# Mutational analysis of a minibinder against a DUF4304 protein

The target is a DUF4304 domain-containing protein from Pectobacterium parmentieri, possibly just one domain of it: MKKSSKEIIETIVDVINPFFINNEFSLRNKRFFELDVDGGYKYQYEIVTSKNKGYFSLSLRLNLLNKSLMCPVNNVLEKTLKDERYKHPPNWSDKDIEDSIKSRLSNSTVASLSDWRRFKDDNEPLDEFRKRFSIWMCVFDELDEVVNWRVQVIKSANYSLNWFSSVSNEDWIIENTFYPSLVILKMKDDDRILSKYKDVFLKSRDKQEVELFFEHLVS

The starting binder has 63 residues: MYTKEEMKELAEKALDKIEKGDNYLDEIEYQKDIELLFKVIVTGEVKDKFEDHGFMSILKAFL

Here is the predicted structure of the unmutated complex.
């Protein structure tokens, strides 16, 4: 009998629950390990599964959440996305636009990691990489097809503590994010805000959105 | 229009470009891009018009 998505999650949770409980995390909704820490940050280790035609997909996602930071970010973003000058994709209906905006404004995540990149060597063909897919991002018919998945899941849990610790600070967020960094710099009256804006504008795929975001942020 | 096989090939090329590029987007966009590219590599398809927009945006940015 094939395991369900729920049973796959439970199997993984059973392996790492003692580790996370010992580190003061709590289990939420049977698939999130969470810990509230100083500065309004929440660490979240997330197990993501889906059942597809003929296989399961699984990923492990590390999320850094901060509602007190993302609330003002989302307030500025709402003004941006509802600005009459902002051009949404032309093939989207009014409903599509509303749904997209609602989805974006519900975000409390400051940074995320599902770090498949850390496991692929530069010269490794993707098809060879797929043969050794790790528990971080994989597809399977049955979980036991993932070689040493128990060991990998334990390593991912240990790794998650290091990542959470390394990213849960203002300096990292200013360096590595777009909108959260701009909001932090604005709130601090930090002179770096203009140089950060230019960097975000240069790197962004949506120049108009970034420009309108900054306009609403500083006015 | 892309065939299923063309979609997979484009997704693999985009993933390779992201790995080798200096112009990486913020961590949220990185996570979204990688997860979408993984789905397209496996299935050759996008689920809806939002994923289609996201995928085409990735192709425009990196290919």
């Amino acid at each position: 009998m094939k395991k369900s998505s729920k049973e796959i999650i439970e199997t993984i949770v059973d392996v790492i629950n003692p580790f996370f409980i010992n580190n003061e995390f709590s289990l939420r909704n049977k698939r999130f390990f969470e810990l509230d820490v100083d500065g309004g940050y929440k660490y979240q280790y997330e197990i993501v599964t889906s059942k597809n035609k003929g296989y399961f997909s699984l990923s492990l996602r590390l999320n850094l959440l901060n509602k007190s930071l993302m609330c003002p970010v989302n307030n500025v973003l709402e003004k941006t996305l509802k600005d009459e000058r902002y051009k949404h994709p032309p093939n989207w209906s009014d409903k599509d636009i509303e749904d997209s905006i609602k989805s974006r404004l519900s975000n409390s995540t400051v940074a995320s990691l599902s770090d498949w990149r850390r496991f692929k060597d530069d010269n490794e063909p993707l098809d060879e990489f797929r043969k050794r897919f790790s528990i971080w991002m994989c597809v399977f018919d049955e979980l036991d097809e993932v070689v040493n998945w128990r060991v990998q899941v334990i390593k991912s849990a240990n790794y998650s503590l290091n990542w959470f610790s390394s990213v849960s600070n203002e300096d990292w967020i200013i360096e590595n994010t777009f909108y959260p960094s701009l909001v932090i710099l604005k709130m601090k009256d930090d002179d770096r805000i203009l140089s950060k804006y230019k960097d975000v504008f240069l790197k962004s795929r949506d120049k108009q959105e970034v420009e309108l975001f900054f306009e609403h942020l500083v006015s | 229009m892309y065939t299923k096989e063309e979609m997979k090939e484009l997704a693999e090329k985009a993933l390779d470009k992201i790995e080798k590029g200096d112009n990486y987007l913020d961590e949220i966009e990185y996570q979204k891009d990688i997860e979408l590219l993984f789905k397209v590599i496996v299935t050759g398809e996008v689920k809806d018009k939002f994923e289609d927009h996201g995928f085409m945006s990735i192709l425009k940015a990196f290919l």

The binder's first helix meets target Trp116 and Arg117, and the following loop rests on target Thr177 and Phe178. Its second helix crosses strands bearing target Arg61 and Met137, while its third reaches target Trp92 and Asp96. Nothing here is measured: all structures and effects on binding are computed.

Each step mutates the incumbent, the best design so far. Mutated residues always belong to the binder, and their contact partners to the target.

## 1. Positions 25 and 32

The mutation p.Leu25Ile alters a loop residue lying against target Phe178 and Arg205, and p.Lys32Asn a second-helix residue with no stable partner. Predicted binding is much weaker, and both are discarded. The variant cannot be placed reliably; isoleucine's branching near the backbone may suit the loop poorly.

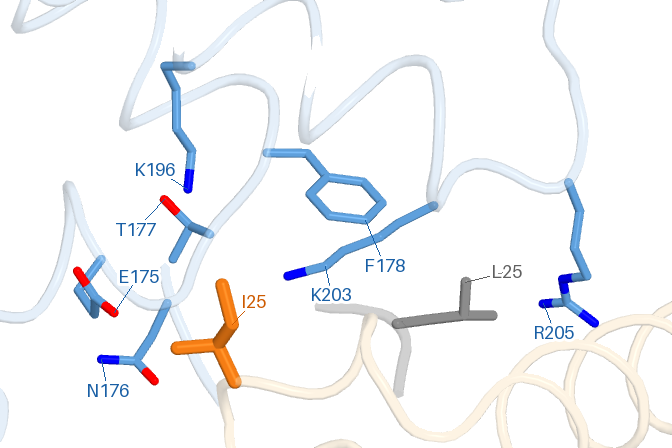
The p.Leu25Ile variant is overlaid on the earlier pose near target Phe178 and Arg205, with the old side chain gray, the new one orange and target residues blue. These views use one predicted model apiece and draw its polar contacts as dashes; only those that persist from model to model count as bonds in the text.

## 2. Positions 19, 20, 27 and 31

This step combines p.Glu19Arg, p.Lys20Met, p.Glu27Leu and p.Gln31Tyr. Glu19 touches target Trp116 and Arg117, Lys20 has no regular partner, Glu27 grazes Ser112 and Asn176, and Gln31 contacts Arg61 and hydrogen-bonds to Ser112.

The set is predicted to weaken binding greatly and is dropped. No credible complex emerges. Placing arginine beside target Arg117 could cause repulsion, though any of the four might be responsible.

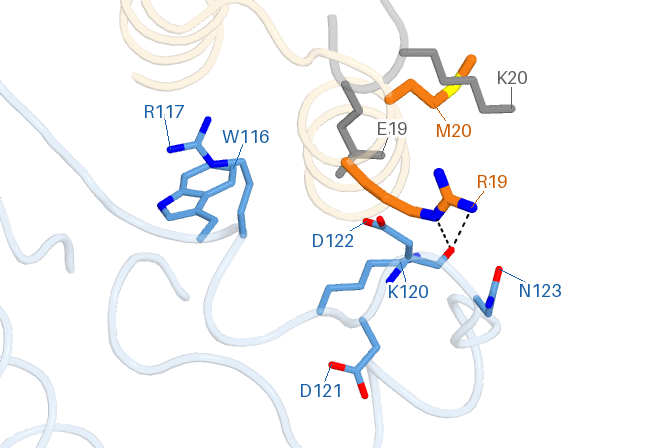
The mutations p.Glu19Arg and p.Lys20Met are shown with target Trp116 and Arg117.

## 3. Positions 24 and 30

In the loop, p.Tyr24Pro replaces a ring that brushes target Lys203; in the second helix, p.Tyr30Phe removes a hydroxyl from a residue hydrogen-bonded to Arg117. The pair is predicted to be highly deleterious, so the incumbent stays. The binding geometry becomes uncertain, perhaps because proline constrains the loop.

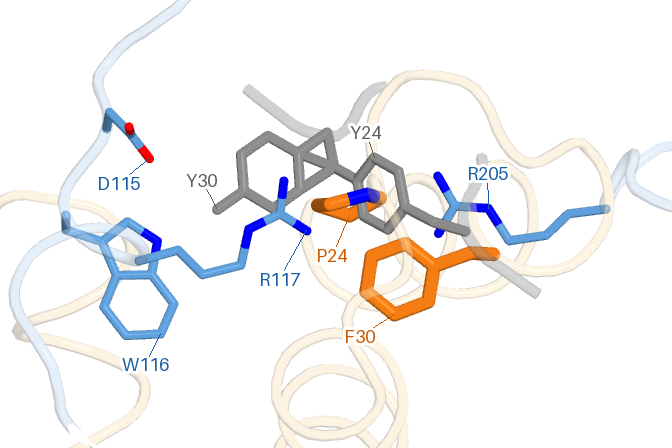
An overlay on the earlier pose shows p.Tyr30Phe and p.Tyr24Pro with target Arg117 and Arg205.

## 4. Positions 30 and 49

Here p.Tyr30Met again alters the partner of target Arg117, while p.Lys49Leu replaces a third-helix lysine salt-bridged to Asp96. The variant is predicted to bind far more weakly and is rejected. It has no dependable placement, plausibly because neither nonpolar side chain can supply its predecessor's polar interaction.

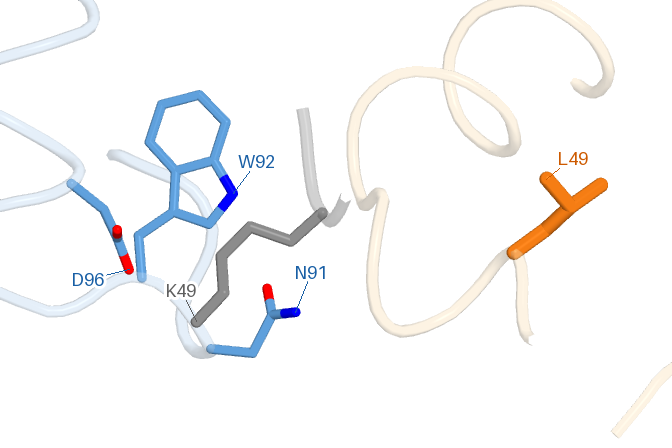
The p.Lys49Leu variant, laid onto the earlier pose, appears with target Trp92 and Asp96.

## 5. Positions 12 and 35

The mutation p.Glu12Phe changes a first-helix residue without a lasting contact, and p.Glu35Val a second-helix residue that pairs with target Arg61 and touches Met137. Together they are predicted to be harmful and are not kept. The arrangement of the complex is unresolved, but valine cannot balance the arginine's charge, a possible cause.

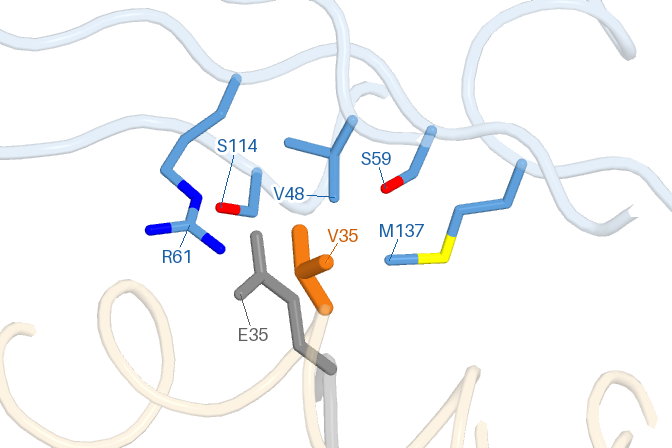
The mutation p.Glu35Val is shown with target Arg61 and Met137.

## 6. Positions 26 and 27

Two loop acids change through p.Asp26His and p.Glu27Gln. Asp26 rests on target Thr177 and Phe178, while Glu27 only skims Ser112 and Asn176. The pair is predicted to strengthen binding, and this variant becomes the incumbent.

The binder shifts. His26 forms a backbone-to-backbone hydrogen bond with target Ser112 and lies against Trp163 and Trp172. Gln27 takes over Thr177 and Phe178 and bonds to the Asn176 backbone. Binder Tyr24 gains contact with target Phe178, while binder Tyr30 loses its bond to Arg117. A better-seated loop probably outweighs that loss.

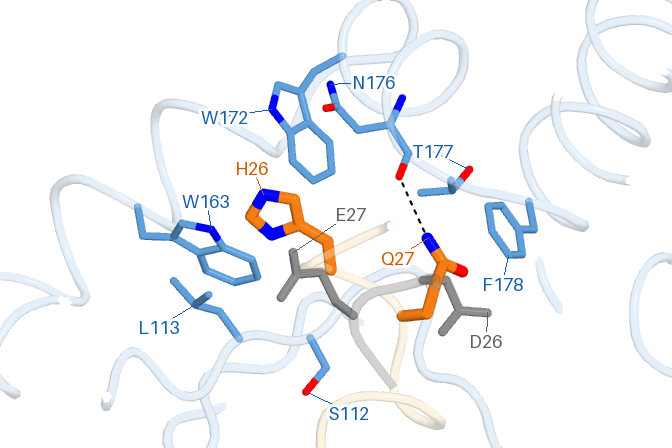
With the old binder laid onto the new pose, p.Asp26His and p.Glu27Gln appear among target Ser112, Trp163, Trp172 and Phe178.

## 7. Positions 26, 49, 58 and 62

The loop mutation p.His26Phe accompanies p.Lys49Met, p.Ile58Val and p.Phe62His in the third helix. His26 holds target Ser112 and both nearby tryptophans, Lys49 touches Trp92 and pairs with Asp96, Ile58 grazes Arg205, and Phe62 leans on it. Predicted binding is weaker, leaving the incumbent unchanged.

Phe26 keeps the backbone bond but trades Trp163 for Leu113 and Asn176. Met49 stays in contact without a salt bridge, Val58 changes little, and His62 disengages. These scattered losses may add up.

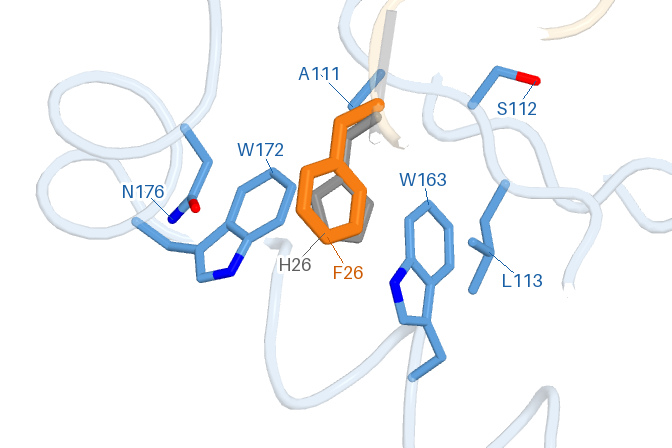
The mutation p.His26Phe is drawn with target Ser112, Leu113, Trp163 and Trp172.

## 8. Positions 22, 29, 31 and 39

This step introduces p.Asp22Asn, p.Glu29Leu, p.Gln31Glu and p.Lys39Ala. Asp22, Glu29 and Lys39 make only glancing contacts, near target Lys203, Arg104 and Tyr55 respectively. Gln31 lies along Ser112 to Ser114, bonding to the Ser114 backbone.

The combination is predicted to be very harmful and is abandoned. No trustworthy structure results. One possibility is that glutamate, lacking glutamine's amide hydrogens, cannot maintain that bond.

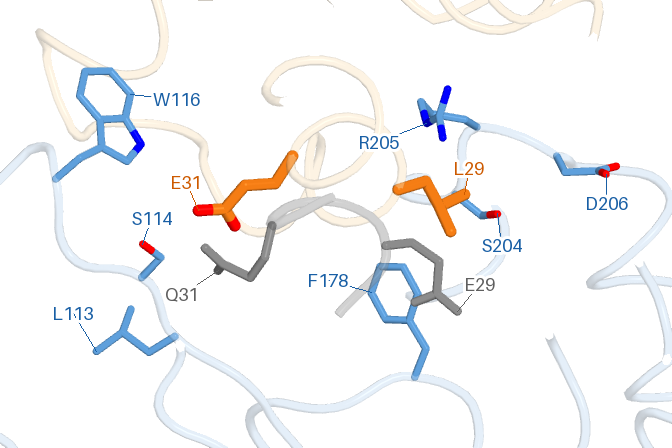
The mutations p.Gln31Glu and p.Glu29Leu are overlaid on the earlier pose with target Leu113, Ser114 and Phe178.

## 9. Positions 24, 26, 27 and 38

The loop receives p.Tyr24Phe, p.His26Asp and p.Gln27Asp, and the second helix p.Phe38Asn. Tyr24 touches target Asn176 and Phe178 and hydrogen-bonds to Asp199 and Lys203. His26 and Gln27 bond to the Ser112 and Asn176 backbones, and Phe38 sits on Phe133 and Met137. The variant is predicted to bind more tightly, and all four are carried forward.

The binder moves again. Phe24 gives up its hydrogen bonds but extends its packing to target Thr177, Lys196 and Val200. Asp26 retains the Ser112 bond and tryptophan contacts, adding a salt bridge to Arg118 and a hydrogen bond to Trp163. Asp27 bonds to the Phe178 backbone, while Asn38 makes only faint contacts. Broader ring packing and charge pairing may explain the gain, although no mutation is tested alone.

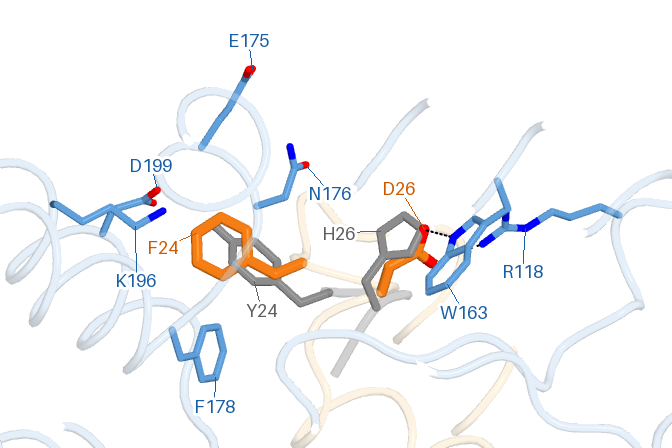
The mutations p.Tyr24Phe and p.His26Asp are shown with target Arg118, Trp163, Phe178 and Lys196.

## 10. Positions 27, 35, 49 and 50

Next come p.Asp27Pro, p.Glu35Leu, p.Lys49Arg and p.Phe50His. Asp27 bonds to the target's Phe178 backbone, Glu35 and Lys49 pair with Arg61 and Asp96, and Phe50 rests against Trp92 and Asp96. Predicted binding is far weaker, and none is retained.

The model finds no convincing orientation. Proline may distort the loop, and leucine, like valine earlier, removes the charge facing Arg61.

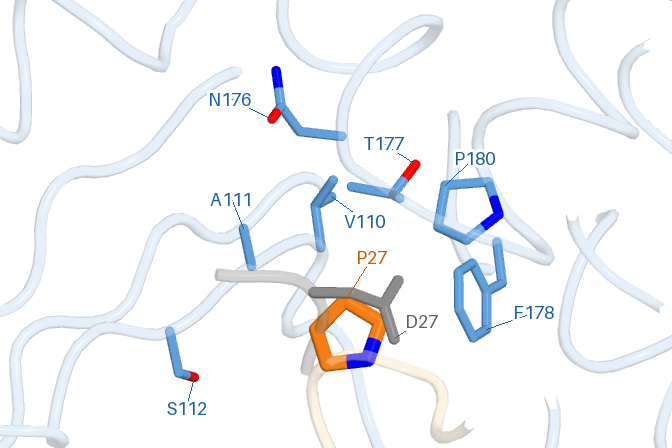
The mutation p.Asp27Pro appears beside target Ser112, Thr177 and Phe178.

## 11. Positions 26 and 27

The mutation p.Asp26His replaces the partner of target Arg118, and p.Asp27Glu lengthens the acid lying on Thr177 and Phe178. The pair is predicted to weaken binding, so both aspartates remain.

His26 preserves the Ser112 and Trp163 bonds but not the salt bridge. Glu27 keeps its Phe178 bond but leaves Thr177, and binder Phe24 loses Thr177 and Lys196. The contrast with step 6 suggests that the preferred residue at position 26 depends on its neighbors and on how the loop sits.

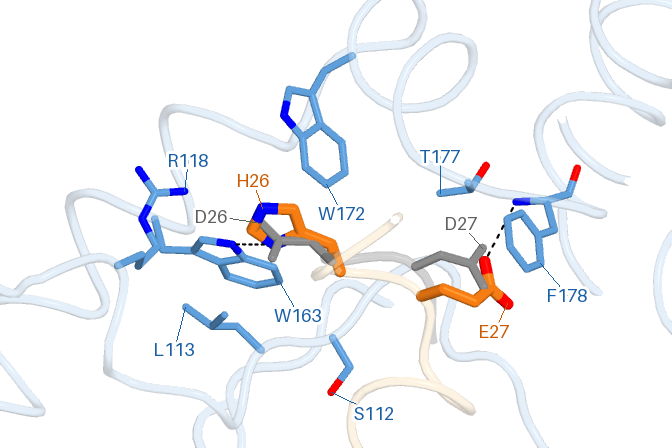
The mutations p.Asp26His and p.Asp27Glu are drawn with target Arg118, Trp163 and Phe178.

## 12. Positions 27 and 29

Here p.Asp27Asn neutralizes the residue bonded to target Phe178, and p.Glu29Asp shortens one salt-bridged to Arg104. These mutations are predicted to be deleterious and are set aside.

Asn27 exchanges Thr177 and Phe178 for a backbone bond to Ser112, and binder Phe24 again loses some packing. Asp29 has no consistent partner, presumably because it falls short of the arginine.

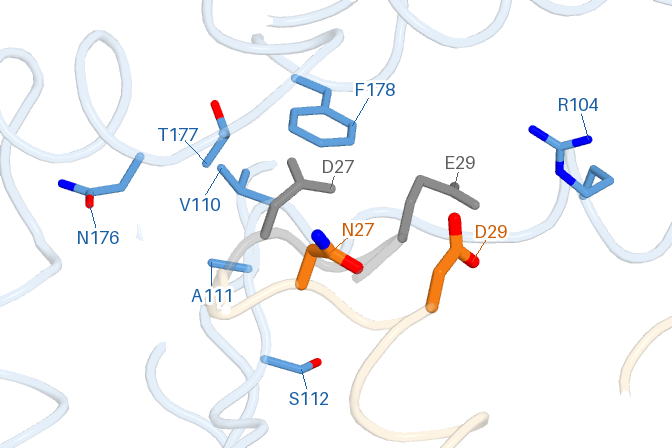
The mutations p.Asp27Asn and p.Glu29Asp are shown with target Arg104, Ser112 and Phe178.

## 13. Positions 30 and 45

With p.Tyr30Ser, a ring now resting on target Phe178 is removed; p.Glu45Tyr changes a loop residue that brushes Tyr55. The variant is predicted to bind much more weakly, and the incumbent stands. Its position on the target is uncertain. Serine probably cannot fill tyrosine's space, though phenylalanine and methionine here also belong to unfavorable variants.

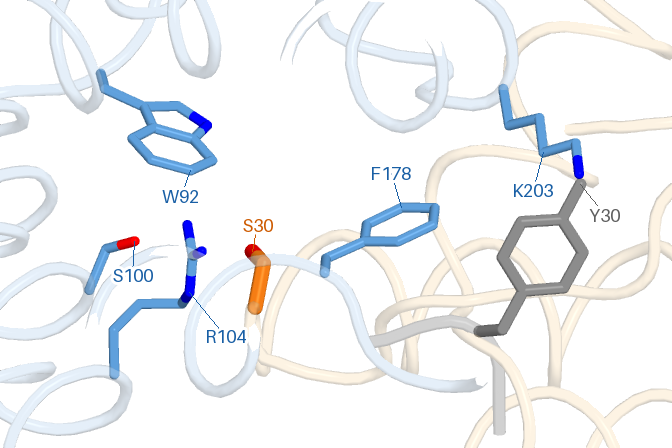
The p.Tyr30Ser variant is superposed on the earlier pose near target Arg104 and Phe178.

## 14. Positions 28, 33, 54 and 61

This step makes p.Ile28Phe, p.Asp33Trp, p.Gly54Gln and p.Ala61Gln. Ile28 sits on target Thr109 and Val110. The others meet Arg205: Asp33 through a salt bridge, Gly54 faintly and Ala61 by packing. Predicted binding is weaker, and the set is discarded.

The binder is displaced. Phe28 trades Val110 for Asn107, Trp33 touches Ser204 and Arg205 without charge pairing, and Gln54 finds no partner. Gln61 adds hydrogen bonds to target Lys207 and the Leu202 backbone, which apparently do not compensate.

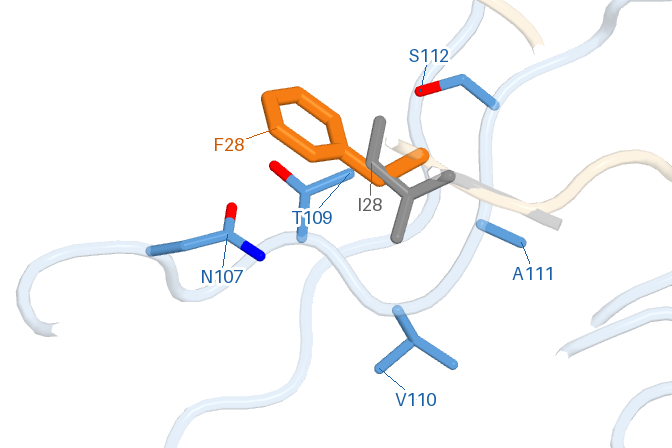
The mutation p.Ile28Phe appears with target Asn107, Thr109 and Val110.

## 15. Positions 19 and 49

The mutation p.Glu19Lys reverses a charge paired with target Arg117 but also close to Asp115, and p.Lys49Gln neutralizes the partner of Asp96. The two are predicted to be harmful and are not adopted.

Lys19 scarcely meets Arg117, while Gln49 holds Asp96 by a hydrogen bond. The lost salt bridges seem to outweigh any relief of repulsion from Asp115.

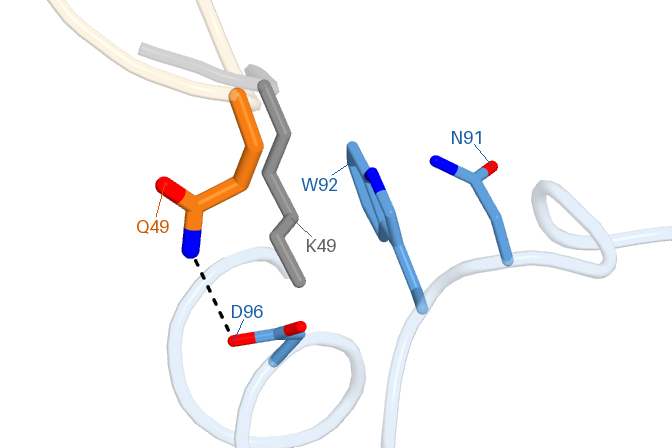
The mutation p.Lys49Gln is shown with target Trp92 and Asp96.

## 16. Positions 33, 39, 50 and 61

The mutations are p.Asp33Asn, p.Lys39Phe, p.Phe50Gly and p.Ala61Gly. Asp33 and Ala61 engage target Arg205, Lys39 grazes Met137, and Phe50 lies on Trp92 and Asp96. The set is predicted to weaken binding severely and is rejected.

Phe39 gains packing against Tyr55 and Met137, but Asn33 hardly reaches Arg205 and both glycines lose contact. Glycine's flexibility may also destabilize the third helix.

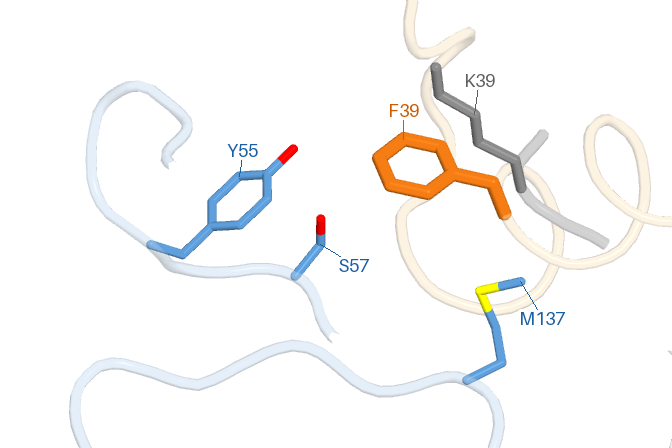
The mutation p.Lys39Phe is drawn with target Tyr55, Ser57 and Met137.

## What the target favors

The best design comes from step 9 and is predicted to bind far more tightly than the start, with a confidently modelled interface. Because position 26 returns to aspartate, its net mutations are p.Tyr24Phe, p.Glu27Asp and p.Phe38Asn.

Its sequence is: MYTKEEMKELAEKALDKIEKGDNFLDDIEYQKDIELLNKVIVTGEVKDKFEDHGFMSILKAFL

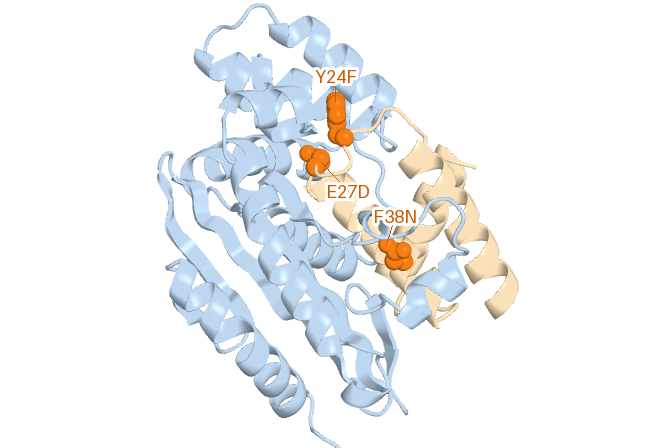
The final complex shows the target in pale blue and the binder in pale orange, with side chains differing from the start as orange spheres.

The predictions favor a closely fitted binder loop: a nonpolar ring at 24 between target Phe178 and Val200, aspartate at 26 reaching Arg118 while its backbone bonds to Ser112, and a short acid at 27 beside Thr177 and Phe178. They also favor complementary charges, with binder Glu19, Glu29, Asp33 and Glu35 facing target Arg117, Arg104, Arg205 and Arg61, and binder Lys49 facing target Asp96. Binder Gln31 supplies an amide for target Ser114, while binder Ile28, Tyr30 and Phe50 pack against target Val110, Phe178 and Trp92.

The predictions argue against loop prolines, glycines at helical contacts, bulkier residues at 28 and 33, and neutralizing or reversing paired charges. Since every step changes several residues, these preferences remain inferences from combinations.